The target is Peroxin-7 from Saccharomycetales.

Target sequence: MNIDQSVNIESNPNNLNNLKKSSIPLSNSKNESMVNTTTQECIYQVVFSPHTPNNLISVNASSHLHLWDIRSPKPKVMDFVAHGGLEALTCDWNKYRPTVIASAGVDKSIKIWDLRMITNIDGSSANNSIPNPTNQMLGHEFAIRKIIWSPHNGKNILSCSYDMTSRVWDDITDDNANYQSSRRMNSANSCRGIFNNHQEFVLGGDWSLWGNPGWVATTSWDEMVYIWDTNRL

Starting binder sequence: GLSPAAQAIMQTEAGYVVMYAMQKARENDTPTARELKRLLRRFERAESVREARRLADQIEPVLLRLLREIRRAARQ

Folding the sequences together gives this model.
């Protein structure tokens, strides 16, 4: 088994002077507990589980979502294609439903995953698996750069996009969701509201932990920070 | 126009920045917009994905500067 490849973010070796000083020592002397797999894959985000010590998820430029357990002798517990081969840019772990995570990216979708449904696929199997999400939420016109689950309502997600909007979504997936029970994902009204006051790409956001539940802040290339109430959209 | 290498970059997140830069460069005729047009022409002709990525990275700060100039002019 390869020992762990996701924590090794490639740095650009364009500085020839640095290469001359350490001509081959890294490749010769490494007793690696981790395997450096490729210099071509950017890892866009990592998030620790709020539920389980030593667990985290990450997403990368090759469309993959990884689940890690850093105490395991095989730390990469899951590896699957989440966004159809397009870059996966953002992920988050649900704060109330321990097996539920979300991801989003260049394919303009927010996908909700239940780890129980994915763990039924051998976690050490080939990473060509393309599981079906338990829910998929569509509406953004361009890539989704950031998603954040609400700390106060386990069904709400905030999203921020290159389409210059931020949106709030209700994940209406049943808590006991089974892949066979996904009768209708075209219910179409998962998007609860759209904040469109930003004049440029919206690339950052977060939920307030204090005060009245439902307040968020969003940030954009328009040099504005807006603070707004998702319950008043 | 776009070389195969540039087309590959257009399929990534950076493609949204480059597309927006093309729009804003066409809409404006300032020294910053002309600098952006020069970078875009080099991007369109890039012969490797590494070169195309490097040019896209150079486009972003110039586009940001142009956007600031447009906003400041609109405030007057």
């Amino acid at each position: 088994m390869n020992i762990d490849q996701s924590v090794n973010i490639e740095s650009n070796p364009n500085n020839l002077n640095n290469l001359k000083k350490s001509s081959i020592p890294l490749s010769n002397s490494k007793n690696e507990s981790m395997v450096n797999t490729t210099t071509q894959e950017c890892i866009y985000q990592v998030v620790f589980s709020p539920h389980t010590p030593n667990n985290l998820i990450s997403v990368n430029a090759s469309s993959h979502l990884h689940l890690w357990d850093i105490r395991s002798p095989k730390p990469k517990v899951m590896d699957f294609v989440a966004h159809g081969g397009l870059e996966a840019l953002t992920c988050d772990w649900n704060k109330y439903r321990p097996t539920v995570i979300a991801s989003a990216g260049v394919d303009k979708s927010i996908k909700i995953w239940d780890l129980r449904m994915i763990t039924n696929i051998d976690g050490s199997s080939a990473n060509n698996s393309i599981p079906n999400p338990t829910n998929q939420m569509l509406g953004h016109e361009f890539a989704i750069r950031k998603i954040i689950w609400s700390p106060h309502n386990g069904k709400n997600i905030l999203s921020c996009s290159y389409d210059m909007t931020s949106r709030v979504w209700d994940d209406i997936t049943d808590d006991n969701a089974n892949y066979q029970s996904s009768r209708r994902m075209n219910s179409a009204n998962s998007c609860r509201g759209i904040f469109n006051n930003h004049q440029e790409f919206v690339l950052g956001g977060d939920w307030s932990l204090w005060g009245n539940p439902g307040w968020v802040a969003t940030t954009s290339w328009d040099e504005m920070v807006y603070i707004w109430d998702t319950n008043r959209l | 126009g776009l070389s195969p290498a540039a087309q590959a970059i257009m399929q990534t997140e950076a493609g949204y920045v480059v597309m927006y830069a093309m729009q804003k460069a066409r809409e404006n005729d300032t020294p910053t917009a002309r600098e952006l047009k020069r970078l875009l022409r080099r991007f369109e002709r890039a012969e490797s994905v590494r070169e195309a990525r490097r040019l896209a990275d150079q486009i972003e700060p110039v586009l940001l500067r142009l956007l600031r100039e447009i906003r400041r002019a609109a405030r007057q």

Everything said here about structures and binding comes from computational predictions, not from measurements.

The first step changed the binder's T to I at position 12, and with this edit applied, contact with the target was predicted to stay about the same. This loop residue rested against the target's E87 as either threonine or isoleucine, which suggests that the threonine hydroxyl contributed little. Elsewhere, the binder's Y16 gained a hydrogen bond to the target's backbone while its R71 lost one. The starting design remained the running best.

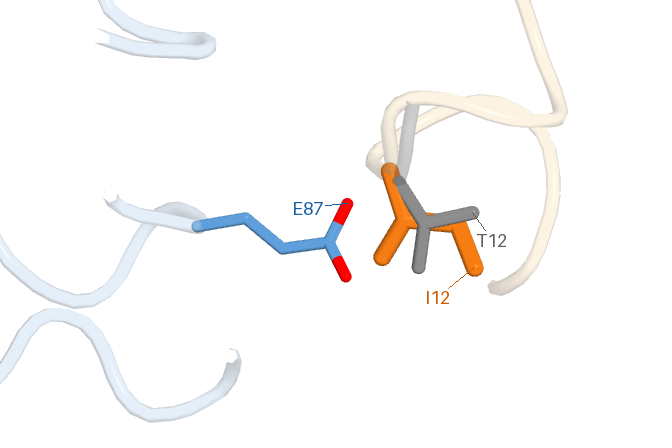
T to I at position 12 beside the target's E87, with the old side chain in gray, the new one in orange and the target in blue. Throughout, dashed lines are the polar contacts of just the one model drawn; the text follows the consensus of the predictions, so the two can differ.

The next step combined E to V at position 13, Y to K at position 16 and L to Y at position 64. Upon these edits, the complex was predicted to form far less readily. The binder's E13 had made a salt bridge with target R145, its Y16 had lain against target F142, A143 and Y162, and its L64 had touched target W221. The variant could not be placed reliably on the target, so its new contacts were unknown and no single edit could be blamed. All three were dropped.

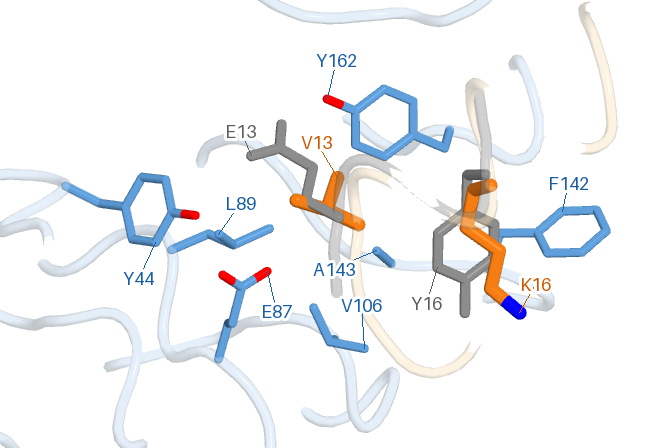
E to V at position 13 and Y to K at position 16, with target residues including E87, L89, F142 and Y162.

Three edits in helix 4 followed: L to K at position 64, R to M at position 68 and R to M at position 71. Their status: predicted affinity roughly retained from the running best. K64 still leaned on the target's W221, plausibly through the hydrocarbon part of the lysine. Both arginines had formed salt bridges with target E223, whereas M68 only grazed it and M71 lay against target D222. Those bridges therefore looked dispensable, at least in this combination. The running best stayed as it was.

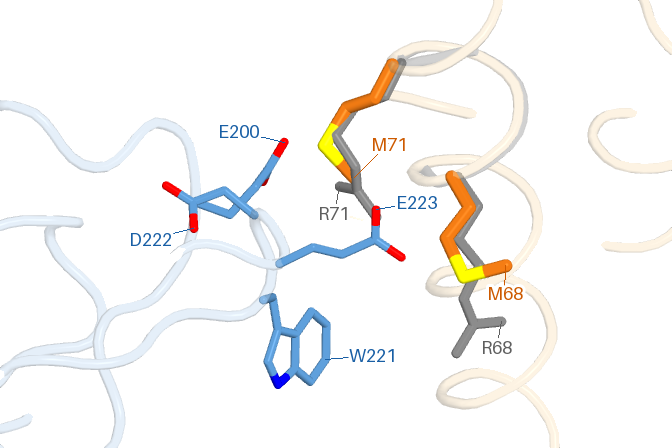
R to M at positions 68 and 71, with the target's E200, W221, D222 and E223.

When Q to L at position 11 was applied, contact with the target was expected to strengthen. This helix 1 residue only brushed the target's L86 and V106, both before and after, so the contacts did not explain the gain. Leucine may suit those nonpolar neighbours better than glutamine does, or it may steady the helix. L11 became part of the running best.

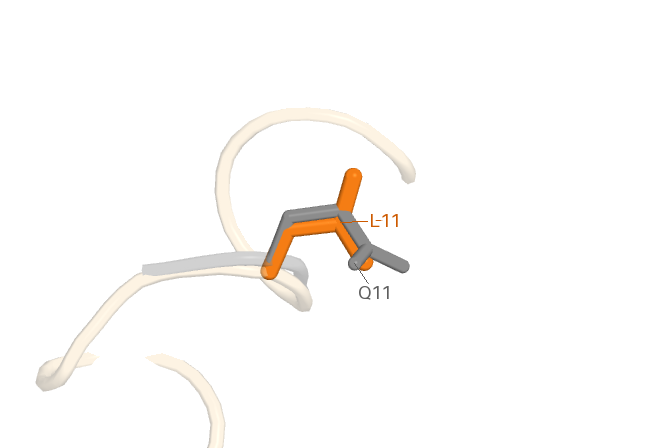
Q to L at position 11, with no target residue near enough to be drawn.

Upon changing E to F at position 13, E to M at position 60 and L to K at position 64, the complex was expected to form less readily. M60 and K64 both stayed against the target's W221. F13 kept a backbone hydrogen bond to target E87 and sat among Y44, L89 and Y162, but it lost the glutamate's salt bridge to R145 and hydrogen bond to Y162. That made position 13 the likeliest cause, though this step did not isolate it. The edits were set aside.

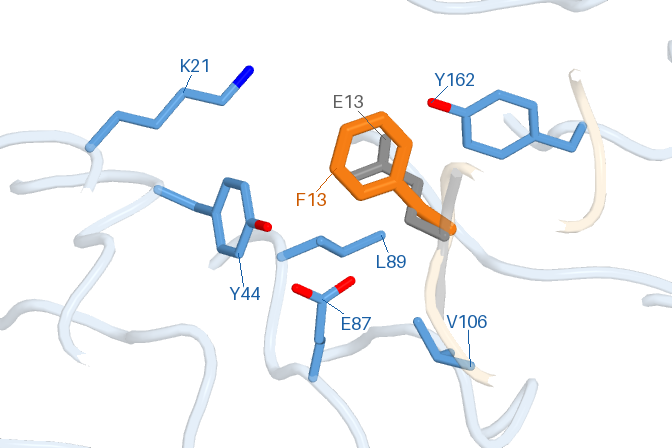
E to F at position 13, with the old binder laid onto the new pose near target residues including Y44, E87, L89 and Y162.

Next came M to P at position 19, which left predicted affinity greatly diminished versus the running best. Neither residue held a steady contact with the target in this comparison, and the binder's Y16 even gained a hydrogen bond to the backbone of target V106. The cause more probably lay within the binder. Position 19 sits in helix 2, and proline, which lacks a backbone amide hydrogen, tends to disrupt helices. Methionine stayed.

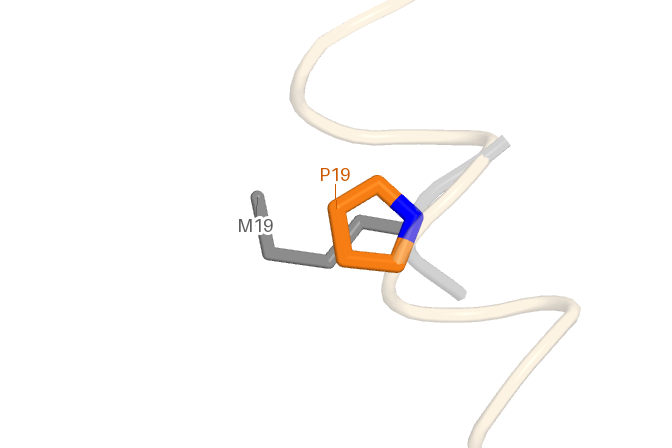
M to P at position 19, with no target residue within drawing range.

When Y to M at position 16, A to V at position 25 and A to K at position 74 were applied together, contact with the target was predicted to strengthen. Only position 16 had lasting contacts there, with methionine meeting the same target residues as tyrosine: F142, A143 and Y162. A flexible nonpolar chain may fit that largely aromatic patch more comfortably than a rigid ring. V25 in helix 2 and K74 in helix 4 could have helped indirectly, however, so the credit belonged to the set. All three entered the running best.

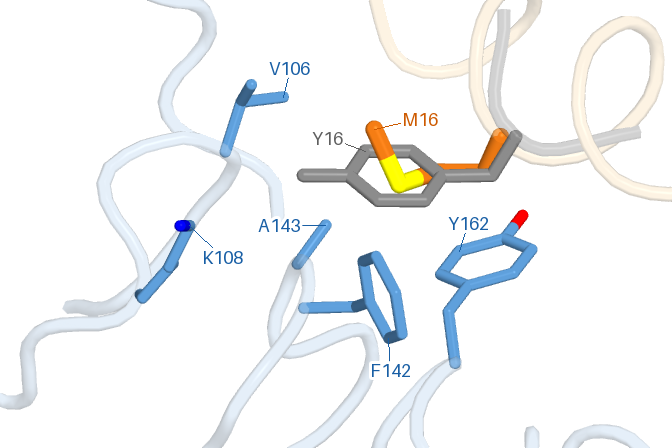
Y to M at position 16, with the target's V106, K108, F142, A143 and Y162.

Upon the edit of R to W at position 68, the modelled complex formed about as readily as before. Arginine's salt bridge with the target's E223 gave way to a glancing touch from tryptophan. As with the earlier methionine here, removing the charge carried no evident cost, and the large ring found little to rest on. The edit was not carried forward.

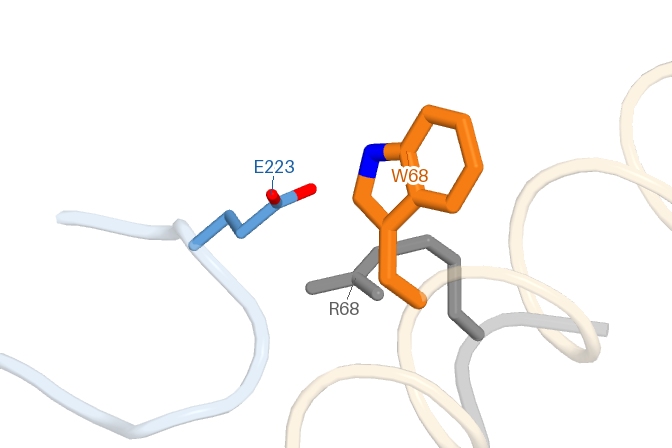
R to W at position 68, next to the target's E223.

Another step joined M to I at position 16, L to R at position 67 and R to E at position 71. Its status: predicted affinity far below that of the running best. I16 kept the target's A143 and Y162 but traded F142 for F201. L67 had nestled against target E200 and W221, while R67 reached toward D222 and E223, forming a salt bridge with E223 and a hydrogen bond to the backbone of W221. Those bonds had belonged to the binder's R71, and its replacement made no lasting contact, perhaps repelled by the acidic patch. The edits' separate effects were unclear, and none was kept.

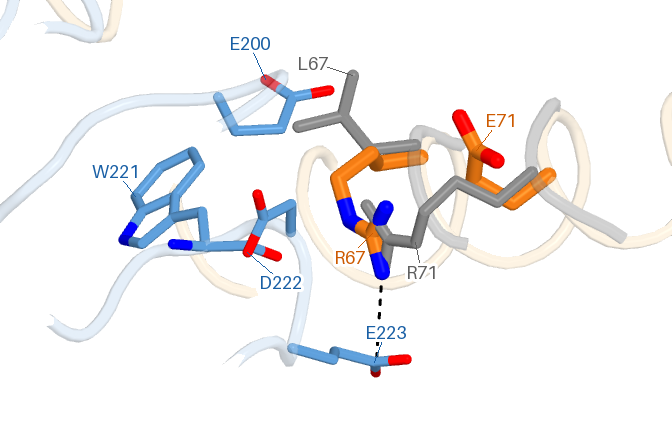
L to R at position 67 and R to E at position 71, with the target's E200, W221, D222 and E223.

When L to R at position 67 was applied alone, contact with the target was expected to weaken sharply. Arginine gained a salt bridge with the target's E200 but gave up leucine's packing against W221. A charge pair can look attractive, yet partly burying charged groups means stripping away their water. This spot seemed better served by a compact nonpolar side chain, and L67 stayed.

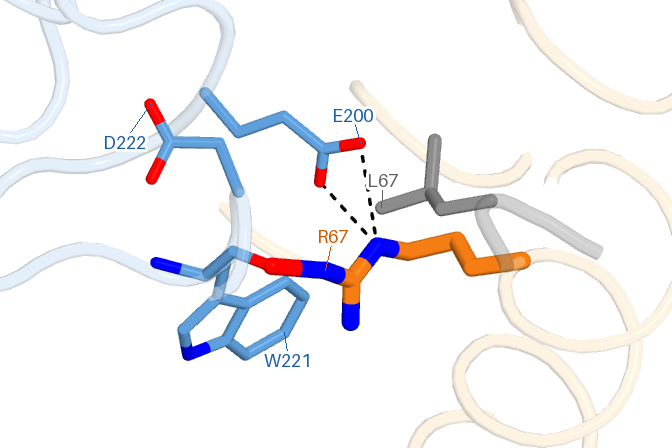
L to R at position 67, with the target's E200, W221 and D222.

Upon changing E to F at position 13, this time by itself, the complex was predicted to form less readily. The ring again added contact with the target's Y44 and kept L89, Y162 and the backbone hydrogen bond to E87. It could not reproduce the salt bridge to target R145 or the hydrogen bond to Y162, and the extra packing apparently fell short of replacing them. The running best kept its glutamate.

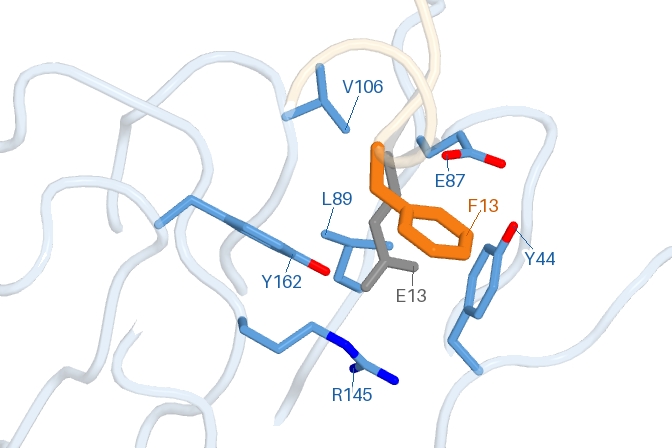
E to F at position 13, among the target's Y44, E87, L89, V106, R145 and Y162.

For L to I at position 11, T to Y at position 12 and R to K at position 71, predicted affinity was greatly diminished versus the running best. Beforehand, L11 had skimmed the target's L86 and V106, T12 had touched its E87, and R71 had engaged its W221, D222 and E223. Afterward, no trustworthy bound arrangement emerged, so contacts could not explain the loss. Two of the edits were chemically mild, but that was not enough to pin the result on the bulky tyrosine. The set was discarded.

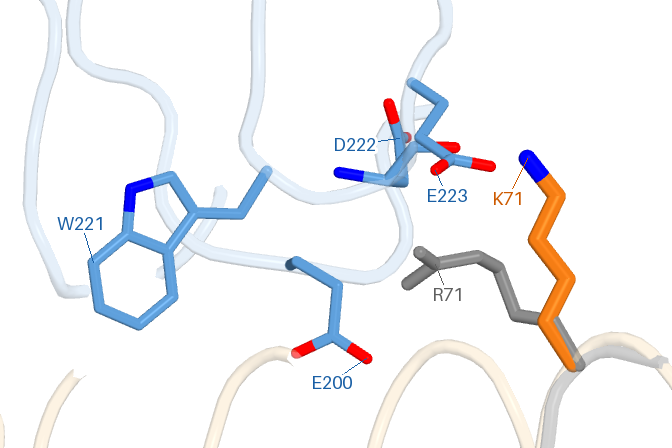
R to K at position 71, with the variant laid onto the earlier design's pose beside the target's E200, W221, D222 and E223.

When M to Y at position 16 restored the original residue, contact with the target was predicted to weaken. Tyrosine covered the target's F142, A143 and Y162 just as methionine had, and it added a hydrogen bond to the backbone of A143. The contacts alone thus gave no reason for the decline, though a better fit for the flexible chain remained plausible. This step isolated one member of the earlier trio and showed that M16 mattered in its own right. It was retained.

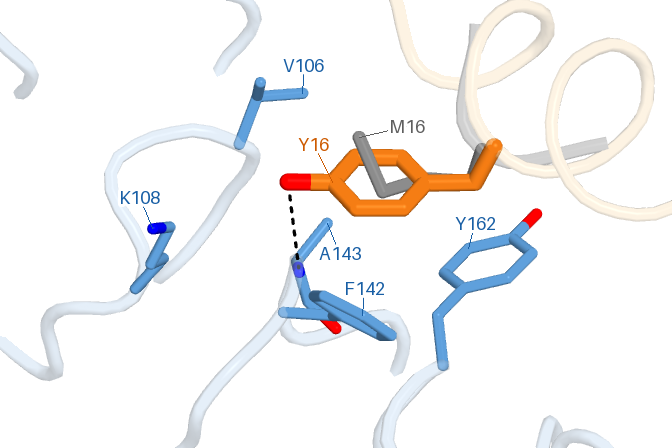
M to Y at position 16, with the target's V106, K108, F142, A143 and Y162.

Upon shortening E to D at position 13, the modelled complex formed far less readily. Aspartate kept the hydrogen bonds to the target's E87 and Y162 and the packing with L89 and Y162, but with one methylene fewer it lost the salt bridge to R145. Its negative charge also remained close to that of target E87. Keeping the repulsion without the compensating attraction may explain why this small edit cost more than phenylalanine had. E13 stayed in place.

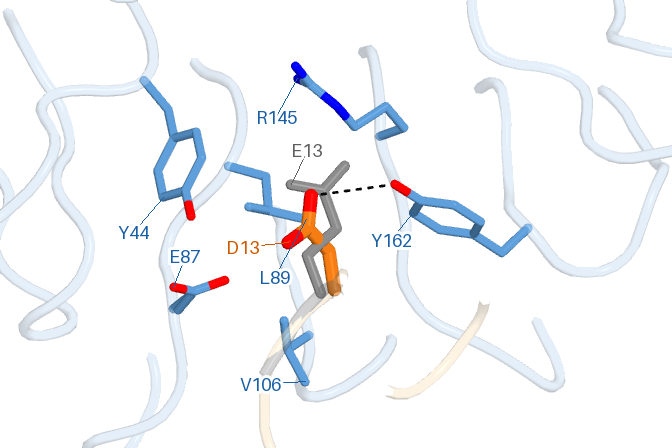
E to D at position 13, among the target's Y44, E87, L89, V106, R145 and Y162.

The status of Y to L at position 20 was a drop in predicted affinity from the running best. On helix 2, the tyrosine had spanned the target's M164, E200 and F201 and made a hydrogen bond to E200. Leucine touched only F201. It probably lacked both the reach and the polar tip to use the whole patch, and it was not adopted.

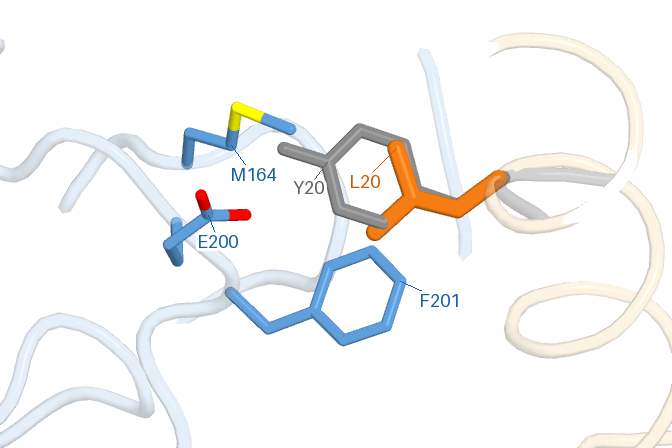
Y to L at position 20, with the old binder laid onto the new pose near the target's M164, E200 and F201.

When E to I at position 13 was applied, contact with the target was expected to weaken. Isoleucine settled among the target's Y44, L89, V106 and Y162 and preserved the backbone hydrogen bond to E87, but the polar links to R145 and Y162 disappeared. Farther along the helix, the binder's M16 lost touch with target A143, and its M19 with target F142. Once more, added nonpolar contact seemed a poor exchange for the glutamate's bonds, and the edit was dropped.

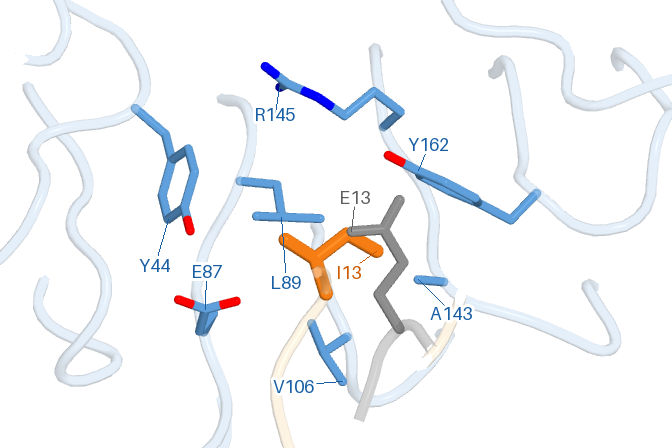
E to I at position 13, with target residues including Y44, L89, V106, R145 and Y162.

Upon changing Y to R at position 20, the complex was predicted to form more readily. Arginine held on to the target's M164 and F201 and replaced tyrosine's hydrogen bond to E200 with a salt bridge. Its long stem and charged tip appeared to supply both things leucine had lacked. Arginine at position 67 had also paired with target E200, but at the price of a nonpolar contact, whereas here the nonpolar contacts survived. R20 joined the running best.

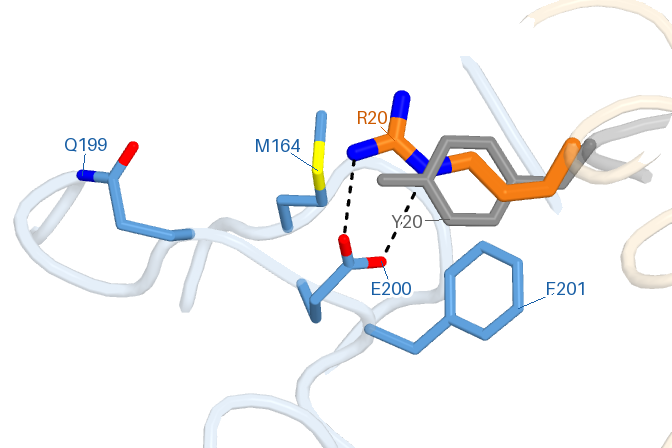
Y to R at position 20, with the target's M164, Q199, E200 and F201.

That design was the best overall, with a confidently modelled interface and far better predicted binding than the start. It carried Q to L at position 11, Y to M at position 16, Y to R at position 20, A to V at position 25 and A to K at position 74.

Final binder sequence: GLSPAAQAIMLTEAGMVVMRAMQKVRENDTPTARELKRLLRRFERAESVREARRLADQIEPVLLRLLREIRRAKRQ

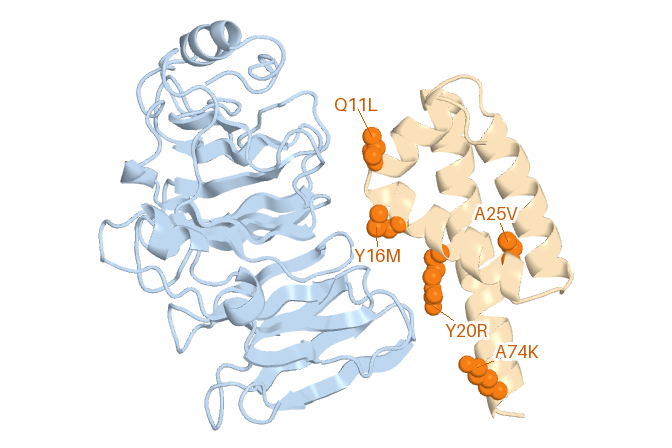
The whole final complex, with the target in pale blue, the binder in pale orange and the side chains that differ from the start as orange spheres.

The predictions favored a binder that met Peroxin-7 mainly through helices 2 and 4. On helix 2, position 13 called for glutamate, long enough to reach the target's R145 while hydrogen bonding to Y162. Position 16 did better with methionine than tyrosine against the target's F142, A143 and Y162. Position 20 favored arginine, which could lie along target M164 and F201 and pair with E200. At the edge of the interface, leucine was preferred to glutamine at binder position 11.

The target's W221 gathered the binder's V17, E60, L63 and L64 around it, although none of those was edited alone. Nearby, binder position 67 strongly favored leucine over arginine. The salt bridges from positions 68 and 71 to target E223 seemed more negotiable, since uncharged replacements could leave predicted binding about level.

The predictions argued against shortening E13 or making it nonpolar, putting a short nonpolar side chain at position 20, placing arginine at position 67 and introducing proline into helix 2. They favored a new charge pair where the side chain also kept its nonpolar packing against the target.